The target was a response regulator transcription factor from Robbsia.

Target sequence: MTCRVIVADDHPFFLSGVEHVCATMPNIDIIGTATSCDELMACLKTQEENSQSPCDVLVTDFSMPGSRQQDGLRLLSTLRRQHPSMRIIVLTM

Starting nanobody, numbered sequentially along the chain: QVQLQESGGGLVQAGGSLRLSCAASGSITSLLGIDWDRQAPGKQRELVATIYASGGTYYADSVKGRFTISRDNAKNTVYLQMNSLKPEDTAVYYCNALRLEPNGELMSYWGQGTQVTVSS

Folding the sequences together gives this model.
Amino acid sequence: MTCRVIVADDHPFFLSGVEHVCATMPNIDIIGTATSCDELMACLKTQEENSQSPCDVLVTDFSMPGSRQQDGLRLLSTLRRQHPSMRIIVLTM
Amino acid sequence: QVQLQESGGGLVQAGGSLRLSCAASGSITSLLGIDWDRQAPGKQRELVATIYASGGTYYADSVKGRFTISRDNAKNTVYLQMNSLKPEDTAVYYCNALRLEPNGELMSYWGQGTQVTVSS
Repeated sequence: MTCRVIVADDHPFFLSGVEHVCATMPNIDIIGTATSCDELMACLKTQEENSQSPCDVLVTDFSMPGSRQQDGLRLLSTLRRQHPSMRIIVLTM
Repeated sequence: QVQLQESGGGLVQAGGSLRLSCAASGSITSLLGIDWDRQAPGKQRELVATIYASGGTYYADSVKGRFTISRDNAKNTVYLQMNSLKPEDTAVYYCNALRLEPNGELMSYWGQGTQVTVSS
């Protein structure tokens, strides 16, 4: 019924804005947010312990603070490998 | 859509070498990177090496110093040179392309795999 979404971005006001907009959409449930790669991995692990999949859709920034671009690509590749049914939307800008 | 075909696998003695090829058909111009993965019987698929669009590379610790990933853009082909092979390198090797779709979705495309068997 509802799409479970995690959003990762290093801009807390952007995350708050996304949560506000999604609150008006009954078929979307923001079940977690993260502002760093470490926070994202912890969030995914927590959600996975509660269900078979950490979320239906991960929306993530390509470059989070403290991350090199190659480290971000390696993380995304790892996530695609570990969670093949989870869709990943990459925000580029 | 990206279609991938691996080749170059086979049977080799421990200490020997093989070179795997991953030939791409279709468009590869927007690929973020190309991986080599392997899966041994009864084990999970694991990352072996990556080459990014930038030319940067990554290697798993178990193969670092023995394997080299490279690419020939004119031939749309990625290679994995495997030296000093060990019996624990025995696996089906897959290439995988990461592509960022126009709608922003990250997609993986896999080849069919090629068997590498290293005898002791």

All structures, and every gain, loss or lack of change described here, were computed rather than measured.

The first step combined E105R and S108G in CDR3, and the variant ranked far below its parent, the starting design. E105 had lain against target R87 and I89 and formed a salt bridge with R87, while S108 had only grazed target R80. The variant could not be placed reliably on the target. Charge reversal beside R87 was a plausible cause, although the two replacements were not separated.

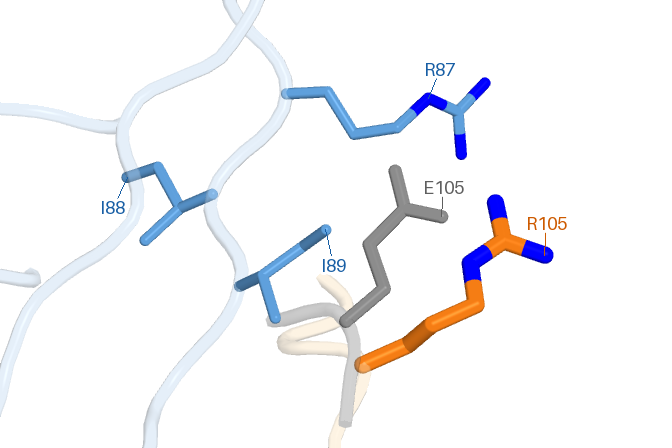
E105R is shown near target R87, I88 and I89, with the old side chain in gray, the new one in orange and target residues in blue. The close-ups each come from a single predicted structure, whose polar contacts are dashed; the description keeps to bonds found in a majority of the models.

Y52W in CDR2, together with N96E in CDR3, decreased predicted affinity. The larger ring at position 52 kept its contact with target L73 but exchanged Q70 for R74. E96 formed a salt bridge with target R81, which asparagine had scarcely reached, and binder S108 gained a hydrogen bond to target R80. These apparently favorable contacts did not explain the decrease.

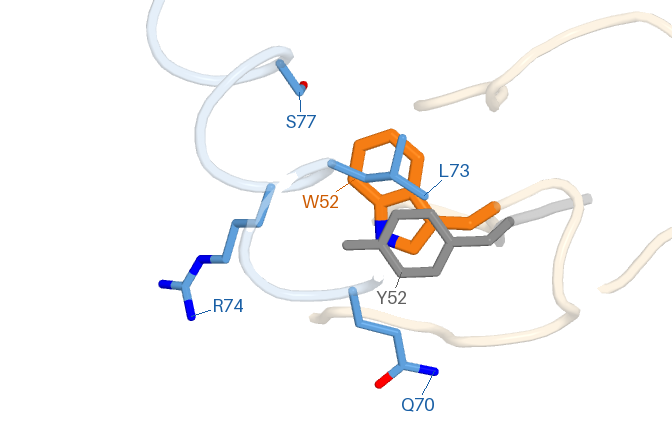
Y52W is shown with target Q70, L73, R74 and S77.

The CDR1 replacement L32A was predicted to be harmless, but was not carried forward. Alanine still met target L73 while losing F62, and binder Y58 lost its hydrogen bond to target R74. Neither lost contact appeared essential.

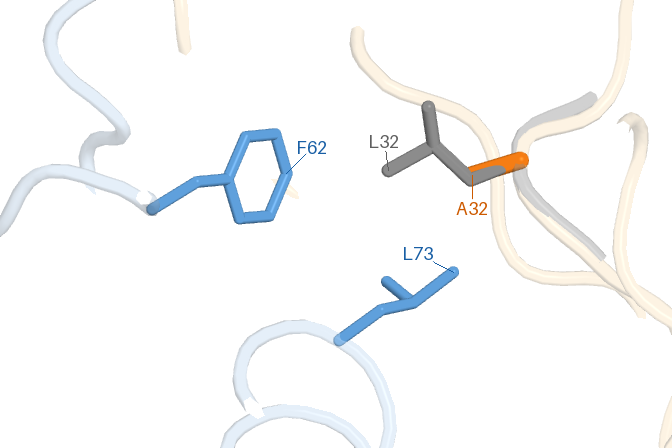
L32A is shown beside target F62 and L73.

With G56L in CDR2 and L100D in CDR3, the design scored below the parent. G56 had made only marginal contact with target Q70, whereas L100 had rested on target V90. No dependable binding geometry emerged for the variant. A carboxylate would be a poor partner for the nonpolar valine, but added bulk at position 56 may also have contributed.

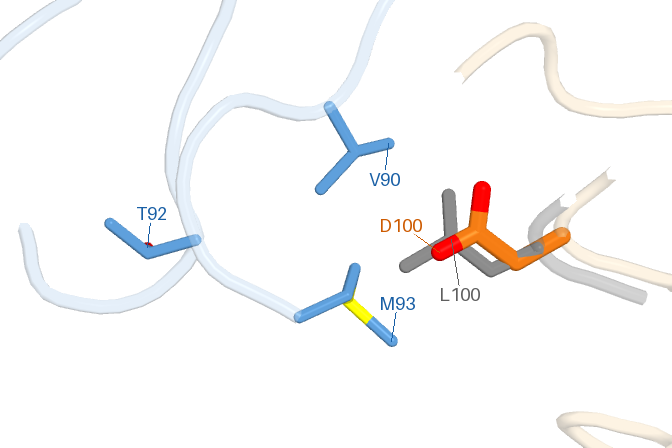
L100D is shown with target V90, T92 and M93.

L100Y alone ranked lower than the parent. It put a larger aromatic side chain in place of the leucine that contacted target V90. The resulting complex was too uncertain to show how the ring was accommodated.

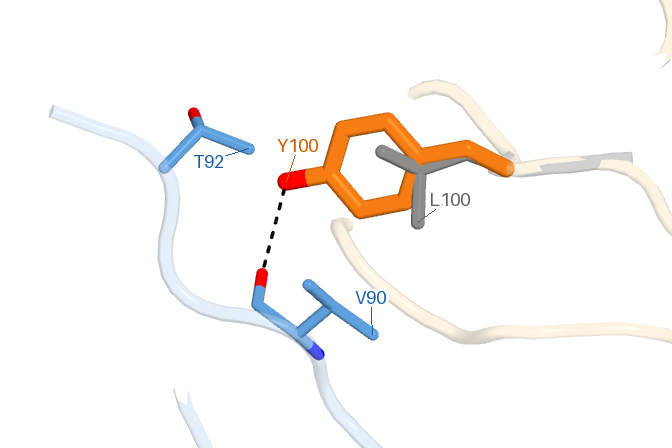
L100Y is shown near target V90 and T92.

Next, G104R in CDR3 increased predicted affinity, and this variant became the parent. Glycine had formed a main-chain hydrogen bond with V90, in a strand of the target. Arginine preserved that bond and added another from its side chain to the V90 backbone. This extra attachment probably reinforced the pairing of loop and strand, outweighing the loss of the hydrogen bond between binder Y58 and target R74.

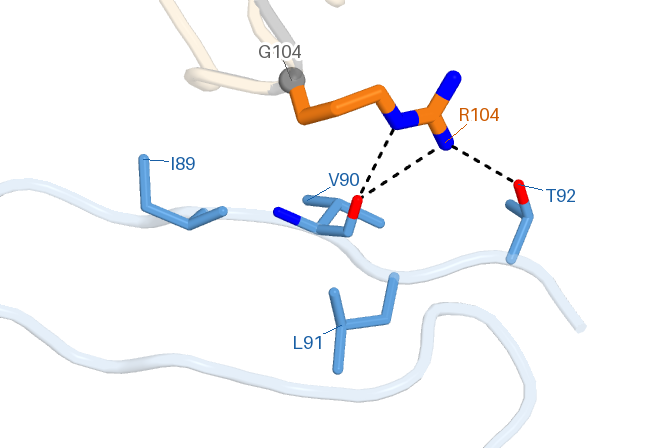
G104R is shown along target I89, V90, L91 and T92.

The modelled interface deteriorated with R104W. Tryptophan kept the main-chain bond to target V90 and lay against L91, but the side-chain hydrogen bond was gone. Nonpolar contact seemed an inadequate substitute for the polar one.

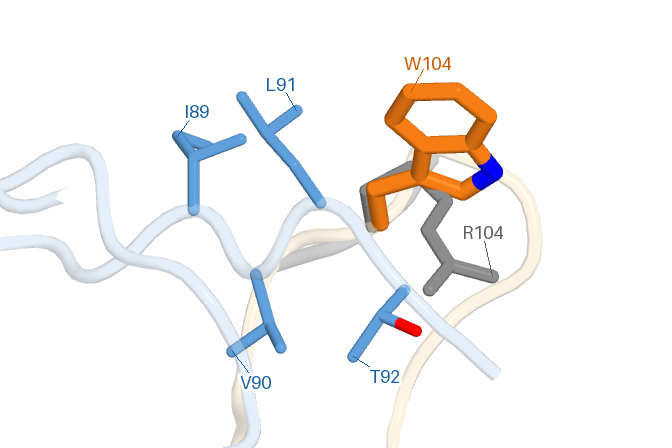
R104W is shown along target I89 through T92.

Combining L31F in CDR1 with the reversion R104G was predicted to be harmful. Neither leucine nor phenylalanine at position 31 engaged the target consistently, and glycine retained only the main-chain bond to target V90. Loss of the arginine was the likelier cause, given its earlier benefit as a single replacement.

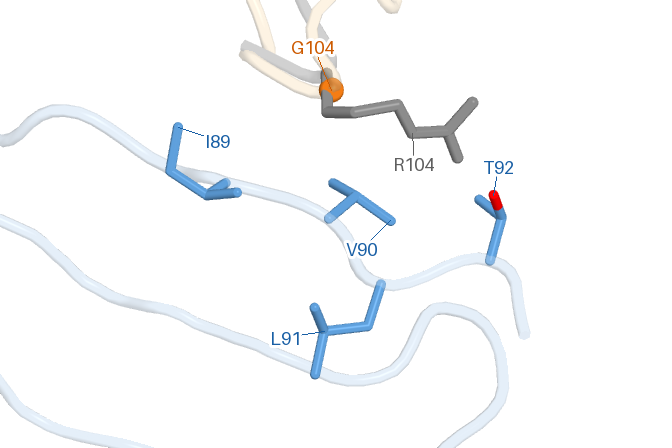
R104G is shown beside target I89, V90, L91 and T92.

S108D scored above the parent and was carried forward alongside R104. Where serine had only brushed target R80, aspartate formed a salt bridge with it. R80 belongs to a helical stretch that also carries R74 and R81, so a negative charge probably suited this basic surface.

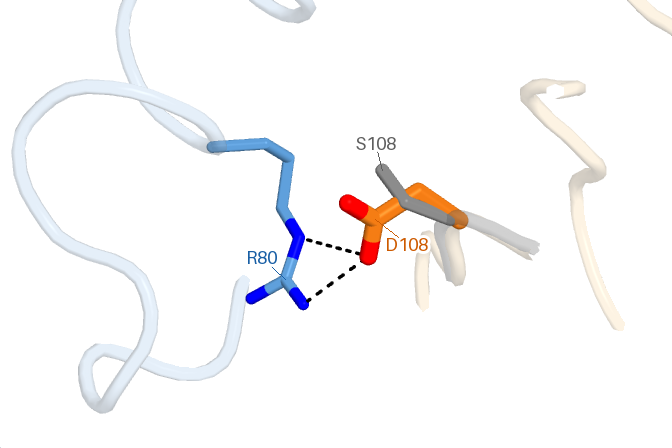
S108D is shown with target R80.

When R104G and D108G were made together, predicted affinity decreased sharply. The side-chain hydrogen bond to the backbone of target V90 and the salt bridge to target R80 both disappeared. The main-chain bond at position 104 survived, and binder L98 gained contact with target R80, but these evidently did not compensate for removing two polar attachments.

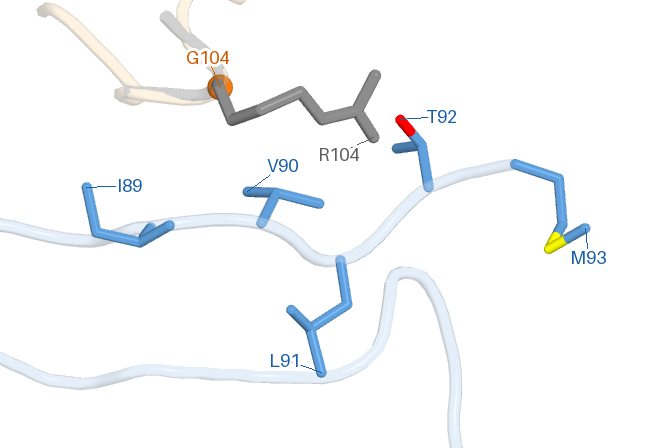
R104G is shown along target I89 through M93.

Y58F in CDR2 ranked about level with the parent and was not retained. Tyrosine had leaned on target R74, whereas phenylalanine hardly reached it. The hydroxyl and the closer contact therefore seemed to contribute little in this background.

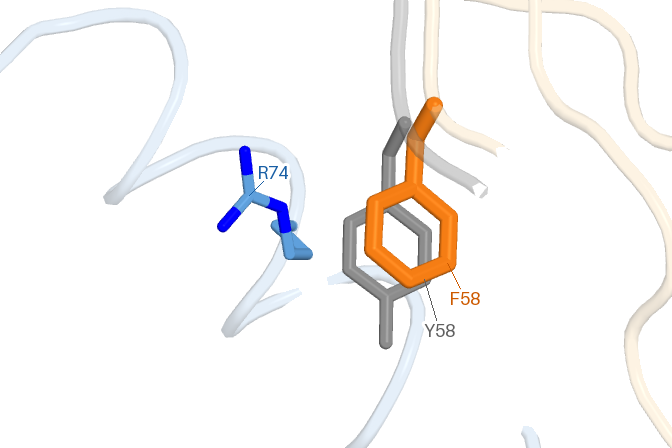
Y58F is shown next to target R74.

D108W scored far below the parent. Tryptophan spread across target R80 and R81, but could not reproduce the salt bridge that aspartate had made with R80. Together with the serine and glycine variants, this suggested that charge mattered more than contact area at position 108.

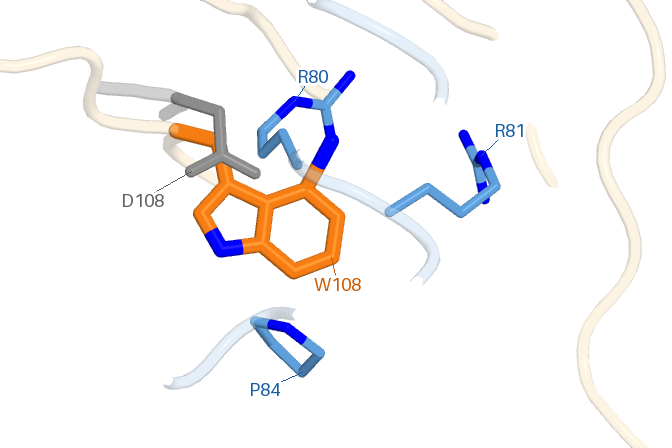
D108W is shown with target R80, R81 and P84.

The CDR3 replacement L98Q left predicted affinity essentially unchanged, and the parent was kept. Leucine had sat against target S77, while glutamine made only glancing contact with S77 and R81. Close nonpolar contact at this position appeared dispensable.

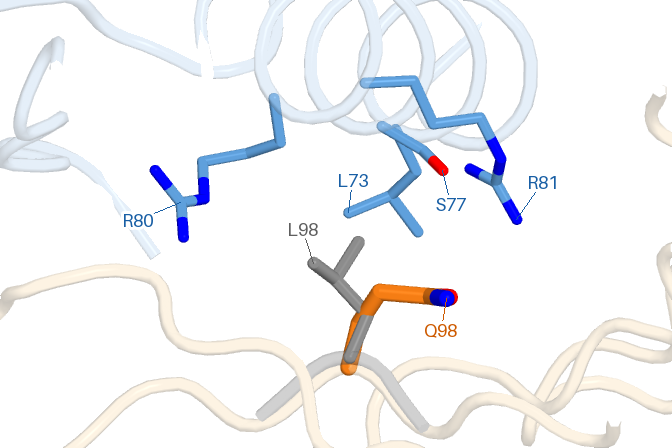
L98Q is shown near target L73, S77, R80 and R81.

G56S was predicted to be neutral and was not adopted. Glycine had no persistent target contact in this parent, and serine only skimmed target Q70, consistent with a position at the rim of the interface.

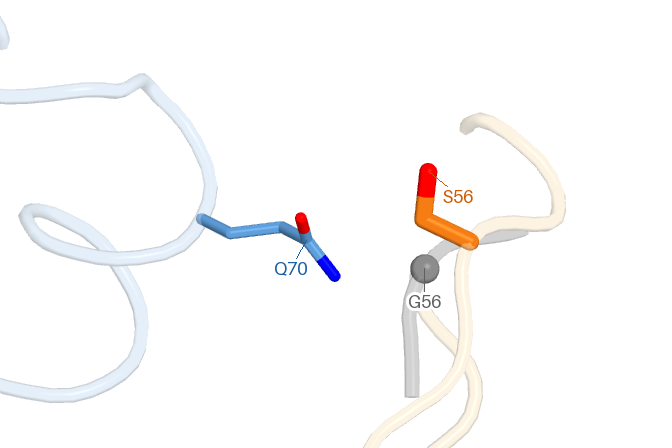
G56S is shown beside target Q70.

R104I ranked lower than the parent. Isoleucine preserved the main-chain bond to target V90 and settled against I89, while binder S54 gained a hydrogen bond to target Q70. As with tryptophan, the new contacts apparently failed to make up for the bond that the arginine side chain had donated to the target backbone.

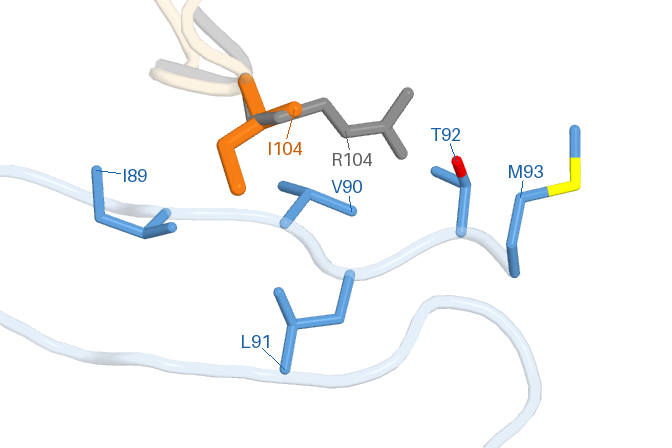
R104I is shown along target I89 through M93.

In the step pairing L98I with L100D, the modelled interface deteriorated markedly. I98 maintained contact with target S77 and added L73. D100, however, lost the contacts that leucine had made with target V90 and M93, and binder R104 lost its side-chain hydrogen bond to the V90 backbone. These losses pointed to a mismatch between aspartate and the nonpolar patch, although L100D was never tested alone.

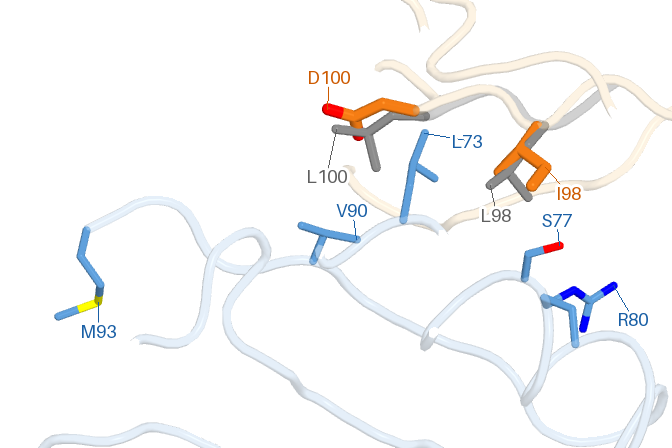
L98I and L100D are shown with target L73, S77, R80, V90 and M93.

G33S in CDR1, combined with L100Y, was predicted to be helpful, and both replacements entered the parent. Neither residue at position 33 contacted the target consistently. Tyrosine kept leucine's contacts with target V90 and M93 and added a hydrogen bond to the V90 backbone. The side chain of binder R104 switched its bond to the backbone of target L91, and binder D35 lost its hydrogen bond to target S77. Because L100Y alone had ranked lower in the starting design, any benefit of tyrosine may have depended on S33, R104 or D108, and the gain could not be assigned to either replacement.

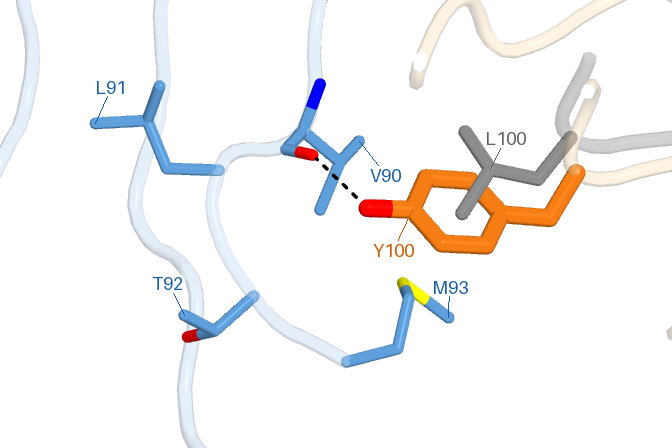
L100Y is shown with target V90, L91, T92 and M93.

R104G, made alone in this parent, ranked far lower. Glycine held the main-chain bond to target V90 but lost the bond to L91. Binder L32 also parted from target M93, and binder E105 from target I89, although binder D35 regained its bond to target S77. The arginine side chain thus seemed to support contacts beyond its own.

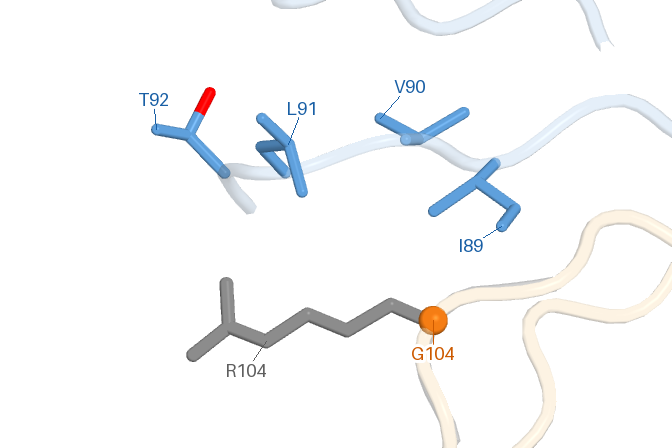
R104G is shown with target I89, V90, L91 and T92.

The best design carried G33S, L100Y, G104R and S108D. It ranked far above the starting nanobody, and its interface was predicted with confidence.

Final sequence: QVQLQESGGGLVQAGGSLRLSCAASGSITSLLSIDWDRQAPGKQRELVATIYASGGTYYADSVKGRFTISRDNAKNTVYLQMNSLKPEDTAVYYCNALRYEPNRELMDYWGQGTQVTVSS

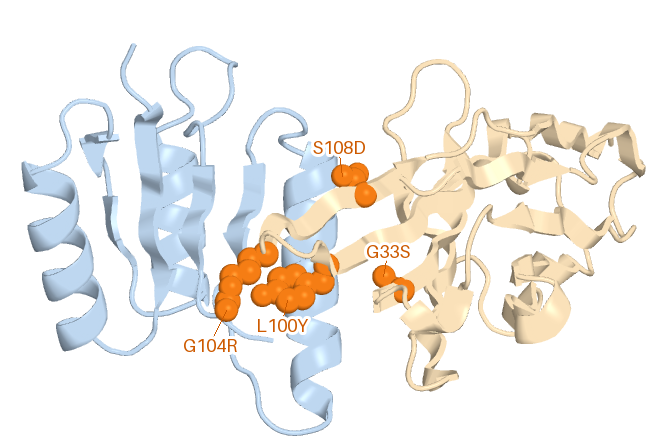
The final complex is shown with the target in pale blue, the binder in pale orange and the side chains that differ from the start as orange spheres.

Overall, the predictions favored a CDR3 that paired with the target strand through main-chain hydrogen bonds, from binder position 104 to target V90 and from binder L106 to target I88. Arginine was preferred at 104, probably because its side chain also bonded to the target backbone. Position 100 suited a side chain able to cover target V90 and M93, either leucine or, in the company of S33, R104 and D108, tyrosine. Acidic binder residues met the target's arginines: D108 paired with R80, E105 with R87, and D35 and D37 with R81, although only D108 was tested in isolation. Binder Y52 lay against target Q70 and L73, while positions 32, 56, 58 and 98 each tolerated a replacement.

The predictions disfavored glycine, isoleucine or tryptophan at 104 and loss of the negative charge at 108. On the weaker evidence of paired replacements, they also argued against aspartate at 100, arginine at 105, and the combination of W52 with E96.